User: The target is a cysteine hydrolase from Archaeoglobi.

Target sequence: MEALLVIDMQKDFLNPGGKLFGGERLRKIIPSVREVVDFSRDLMPVIFTQDWHRKDDEEFSIWPPHCIENTEGSEIIDELQPSEEDIFIKKRRYSAFFSTDLDLVLRERNIRKIWVCGILTNICVLHTIADARSLNYEVTLLKDCTEALNDNDYEYAIHHITSVLGADVITLETFRTLREEDVE

Starting minibinder: MSEARKERIFEAIYRDVAENPYPLNSSERRRRAVRLLLRYAFPGRDPESIWEEFLAWMKERGLDELLKD

In silico complex, binder last:
């Protein structure tokens, strides 16, 4: 069994005026992430992760306040059209596994394979993949459905994910091609 | 399953695995990646059978260097 994991595609990171807006560079992956989400709903569970901080979170000693629980900024962006049938994991740290029920959600569904997209490639994506690999999940990152704030952070993360964490990377085109029905 | 669909899948797998930035020319990492992707693409097929078809497909096209040390 397999799932799509969509990391932190939230308004505070992706909408102009968001508390930790990552610029037009981040926004460029939105169509690709929308496409993989829509495509995956017919094939596997779609799991969204959300930064979900208390107002007094210690993490705000490093980052400006953002994605505060129950605020607009913490919502998944509208372009992805989250559905009641999707799964939502709320987290207070980088890894979507850390102090959440993500591992339970995956295990109880007999999920051993995770396809990953979302932001940022070198932070929440990287840390989540590190935990997934430590837990012996099979992990594949969709490289055109993830982004960092600059090329250096992006390329470092891709390299680390493949060379150190034992995950693989493919394109969205290949992900679709693996699932195409015979049309002839 | 049509041969055309199988060919498109084999080409996509080959291309993306060849482009993974593995730190060494690790034939084992590439073999593992290919076998994984084949299993998700052909879930009703015997894994060894589809693997052998992929190897033959590469050999016919002179592409089998991907999986060699």
């Amino acid at each position: 069994m397999e799932a799509l994991l969509v990391i932190d595609m939230q308004k505070d990171f992706l909408n102009p005026g968001g508390k930790l807006f990552g610029g037009e560079r981040l926004r460029k992956i939105i169509p690709s992430v929308r496409e993989v989400v829509d495509f995956s709903r017919d094939l596997m569970p779609v799991i969204f992760t959300q930064d979900w901080h208390r107002k007094d979170d210690e993490e705000f000693s490093i980052w400006p306040p953002h994605c505060i629980e129950n605020t607009e900024g913490s919502e998944i962006i509208d372009e992805l059209q989250p559905s009641e049938e999707d799964i939502f994991i709320k987290k207070r740290r980088y890894s979507a596994f850390f102090s959440t029920d993500l591992d339970l959600v995956l295990r109880e569904r007999n999920i051993r394979k995770i396809w990953v997209c979302g932001i940022l490639t070198n932070i929440c994506v990287l840390h989540t993949i590190a935990d997934a690999r430590s837990l012996n999940y099979e992990v594949t990152l969709l490289k055109d459905c993830t982004e960092a704030l600059n090329d250096n952070d992006y390329e470092y993360a891709i390299h680390h994910i493949t060379s150190v964490l034992g995950a693989d990377v493919i394109t969205l085109e290949t992900f679709r091609t693996l699932r195409e029905e015979d049309v002839e | 399953m049509s041969e055309a669909r199988k060919e498109r899948i084999f080409e996509a797998i080959y291309r993306d695995v060849a482009e993974n930035p593995y730190p060494l020319n690790s034939s084992e990492r590439r073999r593992r990646a290919v076998r994984l992707l084949l299993r998700y693409a052909f879930p009703g097929r015997d894994p060894e059978s589809i693997w052998e078809e992929f190897l033959a497909w590469m050999k016919e096209r002179g592409l089998d260097e991907l999986l060699k040390d």

All structures and binding outcomes here are computed rather than measured.

The first candidate changes binder A to R at position 4, I to V at 9, D to R at 16 and R to Y at 29. What happens?

Expert: On the target, A4 grazes E184, I9 rests against T177, D16 hydrogen-bonds to T171 and T174, and R29 forms a salt bridge with D168. Predicted affinity falls sharply, and no reliable pose emerges. Losing the polar contacts of D16 and R29 may contribute, but the edits cannot be separated.

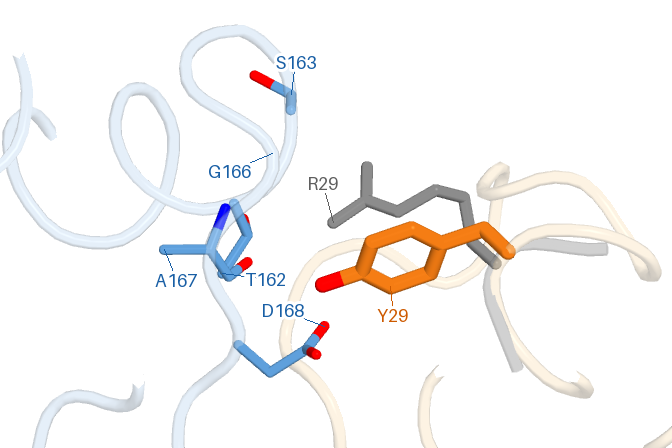
R to Y at position 29, overlaid on the starting pose near target T162 and D168, with the old side chain gray, the new orange and target residues blue. Throughout, dashed lines are the polar contacts of just the one model drawn; the text counts only contacts that most of the models share.

User: What about R to K at positions 5 and 8, Y to S at 22 and L to R at 36?

Expert: R5 pairs with target D182, R8 with E180 and Y22 with D168, while L36 skims K113 and E138. Predicted binding is improved, making this the parent sequence. K5 now pairs with target E180, K8 lies against T177, S22 hydrogen-bonds to S163, and R36 forms a salt bridge with D168. Putting a positive charge beside that acid plausibly helps, though no edit is isolated.

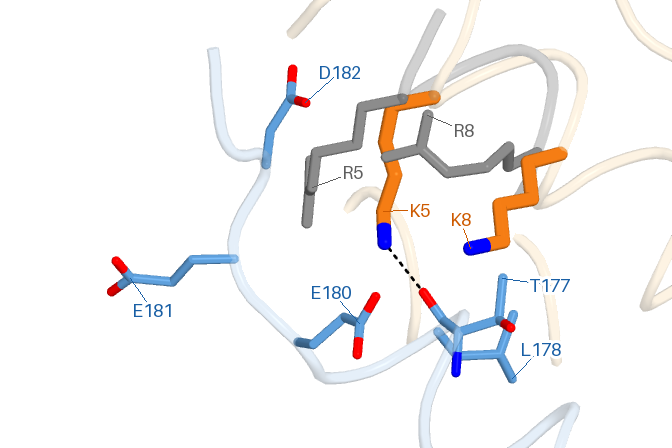
R to K at positions 5 and 8, near target T177, E180 and D182.

User: Next is K to Y at position 8, A to D at 12, D to E at 16 and A to M at 33.

Expert: K8 and A12 touch target T177, D16 bonds to T171 and T174, and A33 just reaches D168. Predicted binding is essentially unchanged, so the parent sequence stays. Y8 makes little contact, D12 hydrogen-bonds to target T177, and M33 leans on D168. E16 preserves the aspartate's bonds, suggesting that either acid suits these threonines.

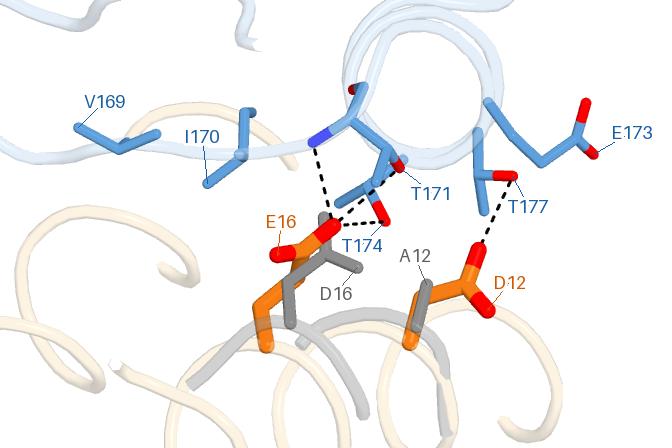
D to E at position 16 and A to D at 12, near target T171, T174 and T177.

User: And K to R at position 5, P to L at 21, L to I at 24 and R to I at 29?

Expert: K5 pairs with target E180, L24 and R29 contact S163, and P21 has no steady partner. Computed binding holds level, and the edits are dropped. R5 bridges target E180 and D182, while L21, I24 and I29 meet T162, H159 and S163 respectively. Binder I9 and I13 lose their packing, perhaps offsetting those gains.

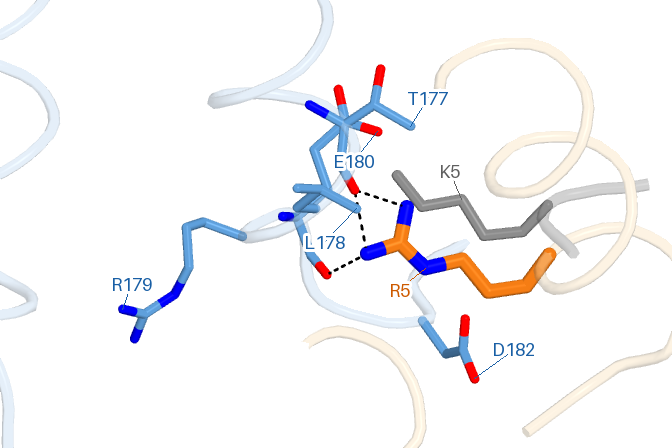
K to R at position 5, near target E180 and D182.

User: How about L to E at position 24, S to A at 26 and A to S at 33?

Expert: L24 rests on target S163, S26 has no steady contact, and A33 brushes D168. The calculation favors this candidate, which becomes the parent sequence. S33 hydrogen-bonds to target D168, and binder P21 settles against I158 and H159. Neither E24 nor A26 engages the target steadily, so the benefit may come from the new hydroxyl or a reseated loop.

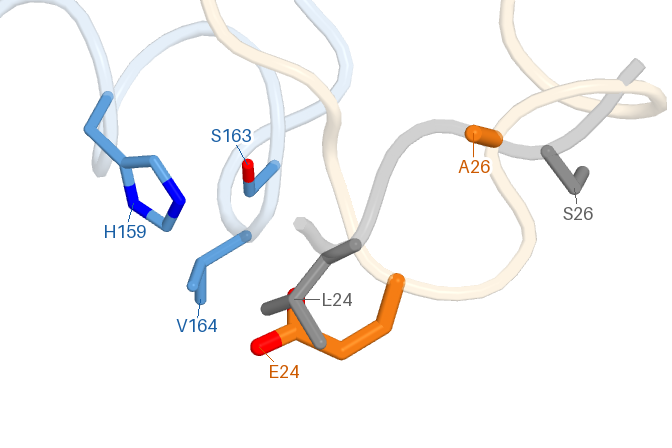
L to E at position 24 and S to A at 26, near target H159 and S163.

User: What does K to R at position 8 do alone?

Expert: K8 lies against target T177. Predicted affinity stays about the same, and lysine is retained. R8 only grazes that threonine, suggesting that this contact matters little.

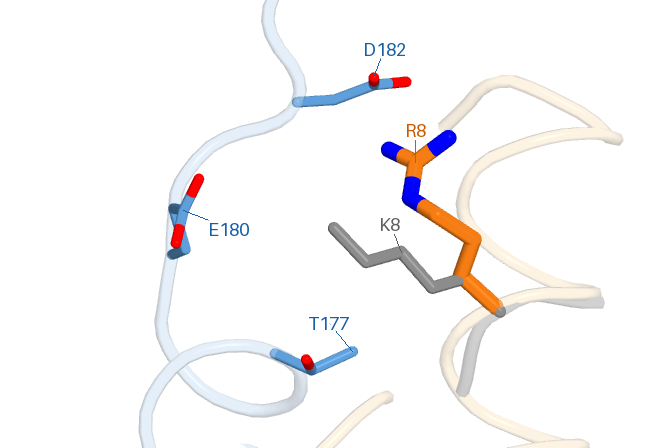
K to R at position 8, near target T177 and E180.

User: Now take A to V at position 12, I to D at 13, P to L at 21 and E to D at 24.

Expert: A12 sits against target T174 and T177, I13 against L178, and P21 against I158 and H159; E24 has no steady partner. Computed binding goes down steeply, with no dependable pose, and the parent sequence stands. One suspect is D13, which would put a charge against a hydrophobic leucine.

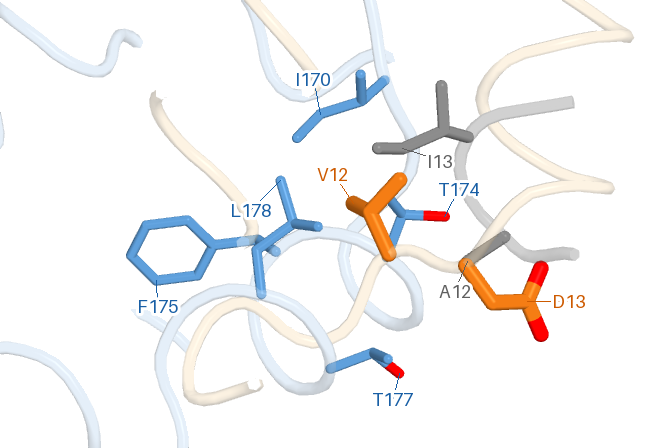
A to V at position 12 and I to D at 13, overlaid on the parent pose near target T174, T177 and L178.

User: What follows from K to R at position 5, P to A at 21 and R to M at 36?

Expert: K5 pairs with target E180, P21 touches I158 and H159, and R36 pairs with D168. Predicted binding is reduced, so these edits are dropped. R5 keeps its salt bridge, but A21 loses contact, and neutral M36 touches target E138 and D168 without pairing charges. Those losses seem likelier causes than R5, which appeared earlier without a net cost.

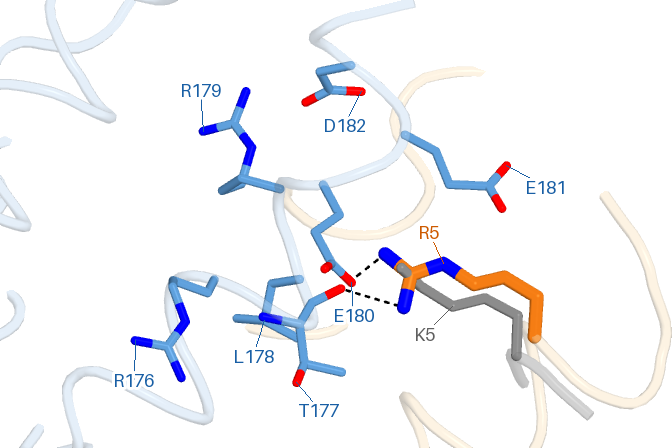
K to R at position 5, near target T177, E180 and D182.

User: And A to L at position 41?

Expert: A41 nestles against target L178. This edit is strongly disfavored by the calculation and is not kept. No reliable pose is found, so new contacts cannot be read. Leucine might seem a natural partner for leucine, but there is probably too little room.

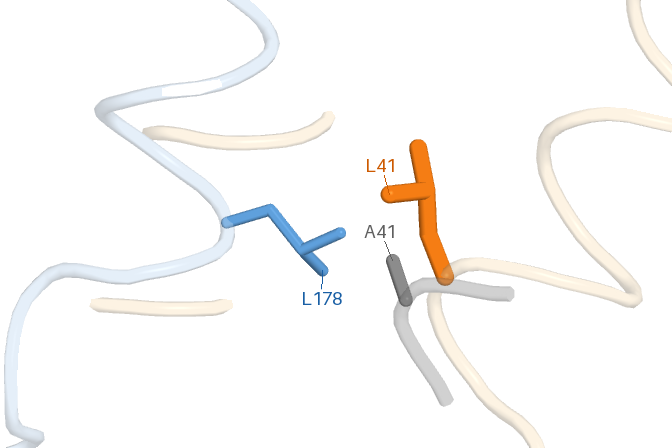
A to L at position 41, beside target L178.

User: What about M to W at position 1, R to Q at 15 and Y to F at 40?

Expert: M1 touches target D182, R15 pairs with E173 and bonds to T174, and Y40 lies against W115 while hydrogen-bonding to K113 and E138. Predicted affinity falls a long way, leaving the parent sequence in place. W1 still touches target D182, but Q15 disengages, and F40 keeps W115 while shifting toward L178 and R179. Losing the arginine's charge and the tyrosine's hydroxyl could both matter.

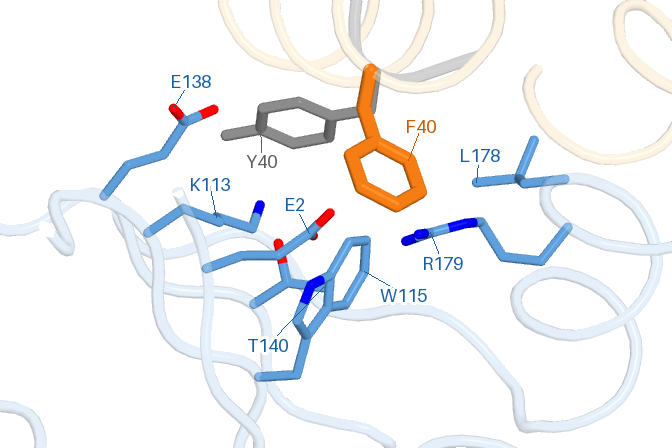
Y to F at position 40, near target K113, W115, E138 and L178.

User: Next comes A to V at position 18, R to E at 29, S to L at 33 and L to M at 37.

Expert: A18 has no steady partner, R29 bonds to target S163's backbone, S33 bonds to D168, and L37 covers I170. Predicted binding is greatly reduced, and nothing carries forward. V18 and E29 make no steady contact, L33 meets target D168 without a hydrogen bond, and M37 spreads across D168, I170 and L178. Methionine was tolerated at 33 in an earlier combination, so suspicion falls partly on E29, a negative charge near an acidic patch.

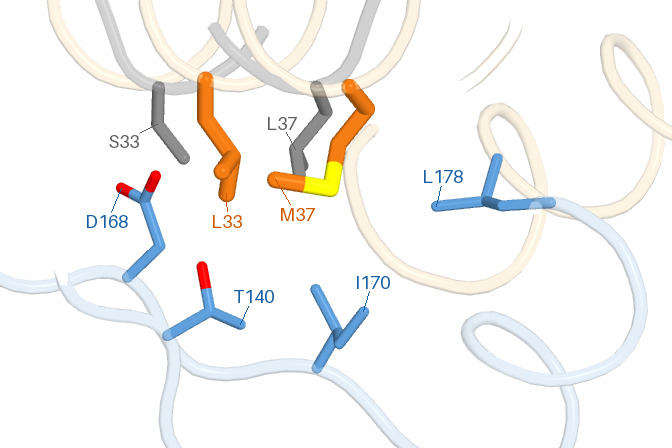
L to M at position 37 and S to L at 33, near target D168, I170 and L178.

User: What happens with A to G at position 41?

Expert: A41 is in contact with target L178. Computed binding goes up, giving a new parent sequence. G41 hardly reaches that leucine, but binder R36 gains contact with target E138, and Y40 gains target E2 while losing its bond to K113. Removing the methyl group may let the second helix settle better, consistent with leucine's apparent crowding here.

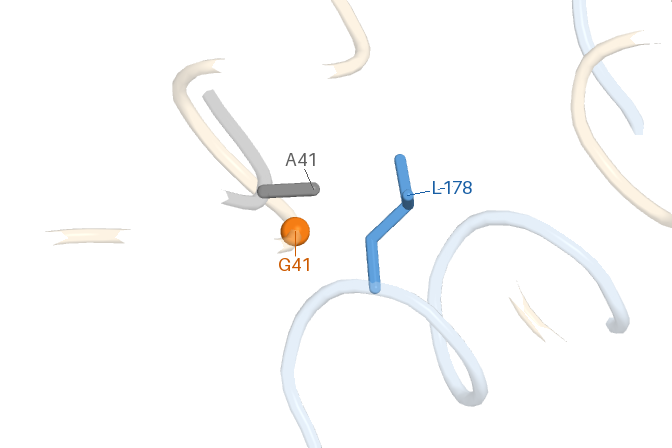
A to G at position 41, beside target L178.

User: And L to G at position 37?

Expert: L37 covers target I170. The calculation strongly disfavors this edit, so leucine stays. G37 only brushes target L178, binder Y40 loses packing with E2 and E138, and E19 loses its salt bridge to K143. Glycine probably leaves a hydrophobic gap and may also loosen the helix.

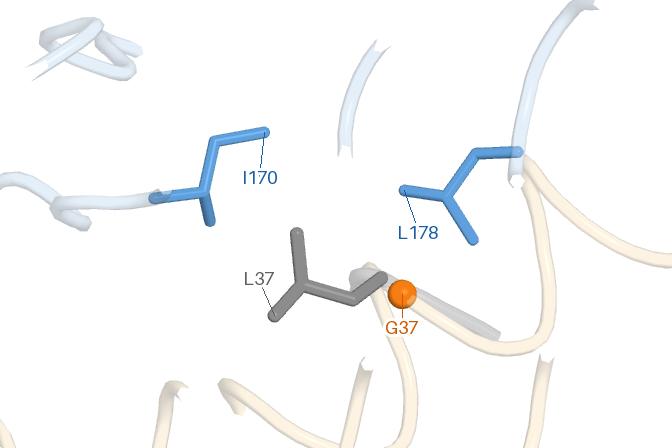
L to G at position 37, near target I170 and L178.

User: How about E to K at position 19, N to F at 20, R to Y at 29 and L to E at 37?

Expert: E19 pairs with target K143, N20 and R29 bond to the backbones of V169 and S163, and L37 covers I170. Predicted affinity falls sharply, no trustworthy pose remains, and the edits are dropped. K19 would face a like charge and E37 a hydrophobic surface, either of which could contribute.

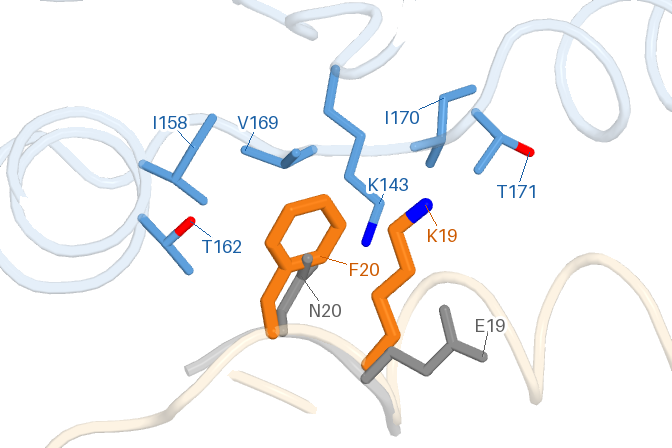
N to F at position 20 and E to K at 19, overlaid on the parent pose near target K143 and V169.

User: Consider S to A at position 2, K to D at 8 and S to A at 22.

Expert: S2 hydrogen-bonds to target D182 and E184, K8 touches T177 and here pairs with E180, and S22 skims S163. Computed binding goes far down, so the parent sequence stays. Neither alanine holds a contact, and D8 only grazes target T177. The target's acidic tail probably suits the original hydroxyl and positive charge better.

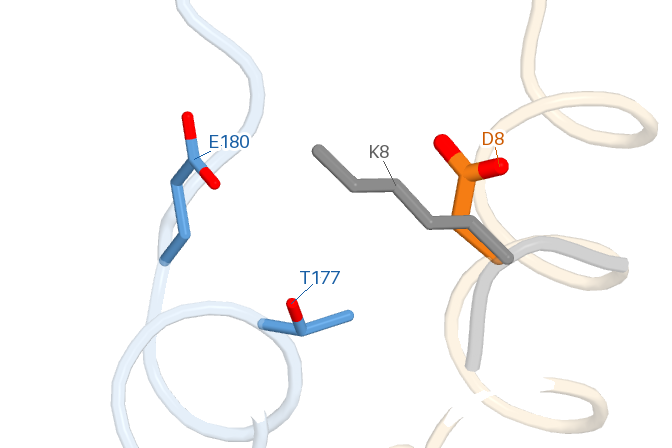
K to D at position 8, near target T177 and E180.

User: What about K to E at position 5, A to L at 12, N to L at 20 and P to V at 21?

Expert: K5 pairs with target E180, A12 touches T174 and T177, N20 bonds to V169's backbone, and P21 meets I158 and H159. This candidate is disfavored by the calculation and set aside. E5 disengages, plausibly repelled by the acidic tail. L12 additionally reaches target E173, L20 touches T162 and V169, and V21 contacts H159 and S163. The added packing apparently cannot offset the lost polar contacts.

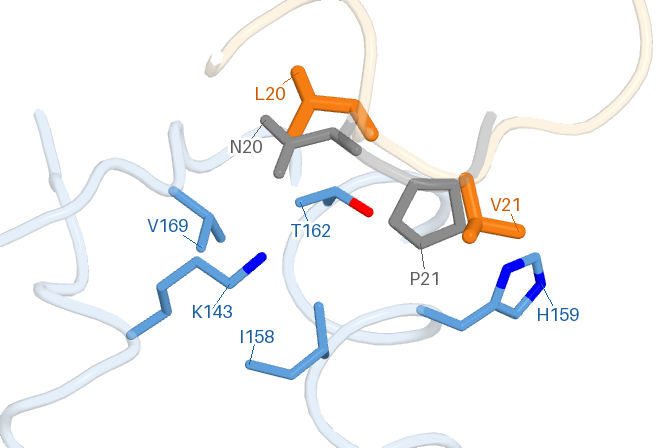
P to V at position 21 and N to L at 20, near target H159, T162 and V169.

User: And S to K at position 2, R to G at 29 and G to I at 41?

Expert: S2 bonds to target D182 and E184, R29 bonds to S163's backbone, and G41 skims L178. Predicted binding is much reduced, and the parent sequence remains. K2 touches both acids without hydrogen bonding, and G29 disengages. I41 presses against target L178 while binder I13 loses that contact, again suggesting crowding, though the other edits may share responsibility.

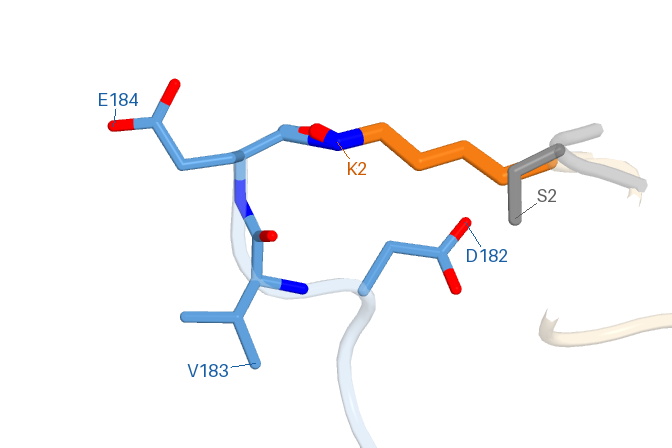
S to K at position 2, with the parent overlaid on the new pose, near target D182 and E184.

User: What comes of S to F at position 2, I to L at 13, D to T at 16 and R to F at 36?

Expert: S2 bonds to target D182 and E184, I13 touches L178, D16 bonds to T171 and T174, and R36 pairs with D168. Predicted affinity falls steeply, without a credible pose, so the edits are dropped. Several polar anchors change together, which may explain the loss but singles none out.

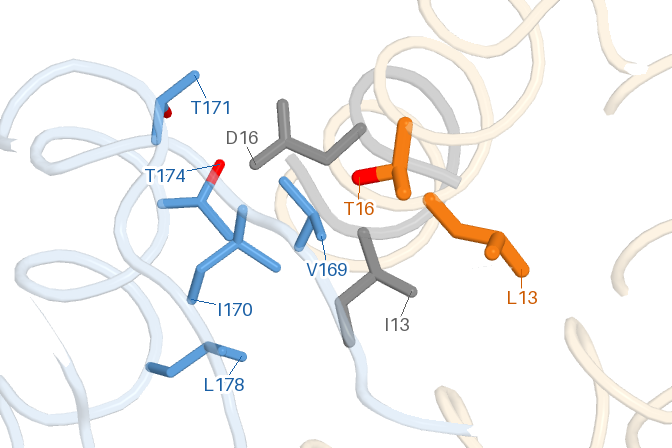
D to T at position 16 and I to L at 13, near target T171, T174 and L178.

User: Which design is best overall, and what does this target want?

Expert: The best is the parent sequence with G41, which has a confidently modelled interface and far better predicted binding than the start. It also carries K5, K8, S22, E24, A26, S33 and R36.

Final sequence: MSEAKKEKIFEAIYRDVAENPSPENASERRRRSVRRLLRYGFPGRDPESIWEEFLAWMKERGLDELLKD

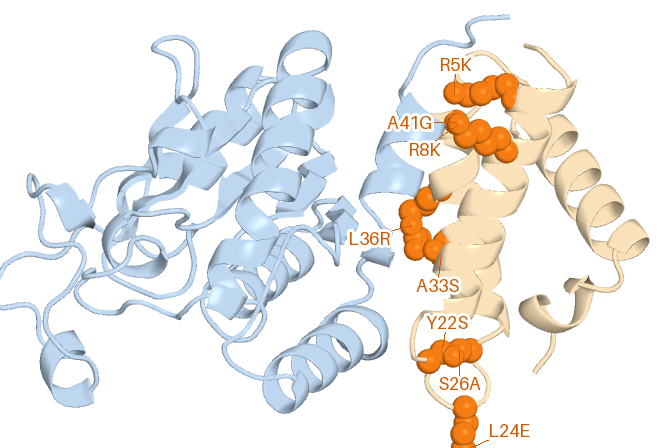
The final complex, with the target pale blue, the binder pale orange and side chains that differ from the start as orange spheres.

The clearest lessons come from single edits. The predictions favor hydrophobic leucine over glycine at binder position 37, covering target I170, but glycine over alanine or leucine at 41, beside L178. Position 8 accepts lysine or arginine.

The remaining preferences are inferred from contacts and combined edits. On and before the binder's first helix, the predictions favor S2 and positive charges at 5 and 8 for the target's acidic tail, hydrophobic I13 against L178, R15 opposite E173, an acid at 16 for T171 and T174, and E19 opposite K143. Further along, they favor P21 against target I158 and H159, S33 and R36 for D168, and Y40 with its ring against W115 and its hydroxyl toward E138. They disfavor bulk at 41, charges against the hydrophobic I170 and L178 patch, and acids facing the target's own acids.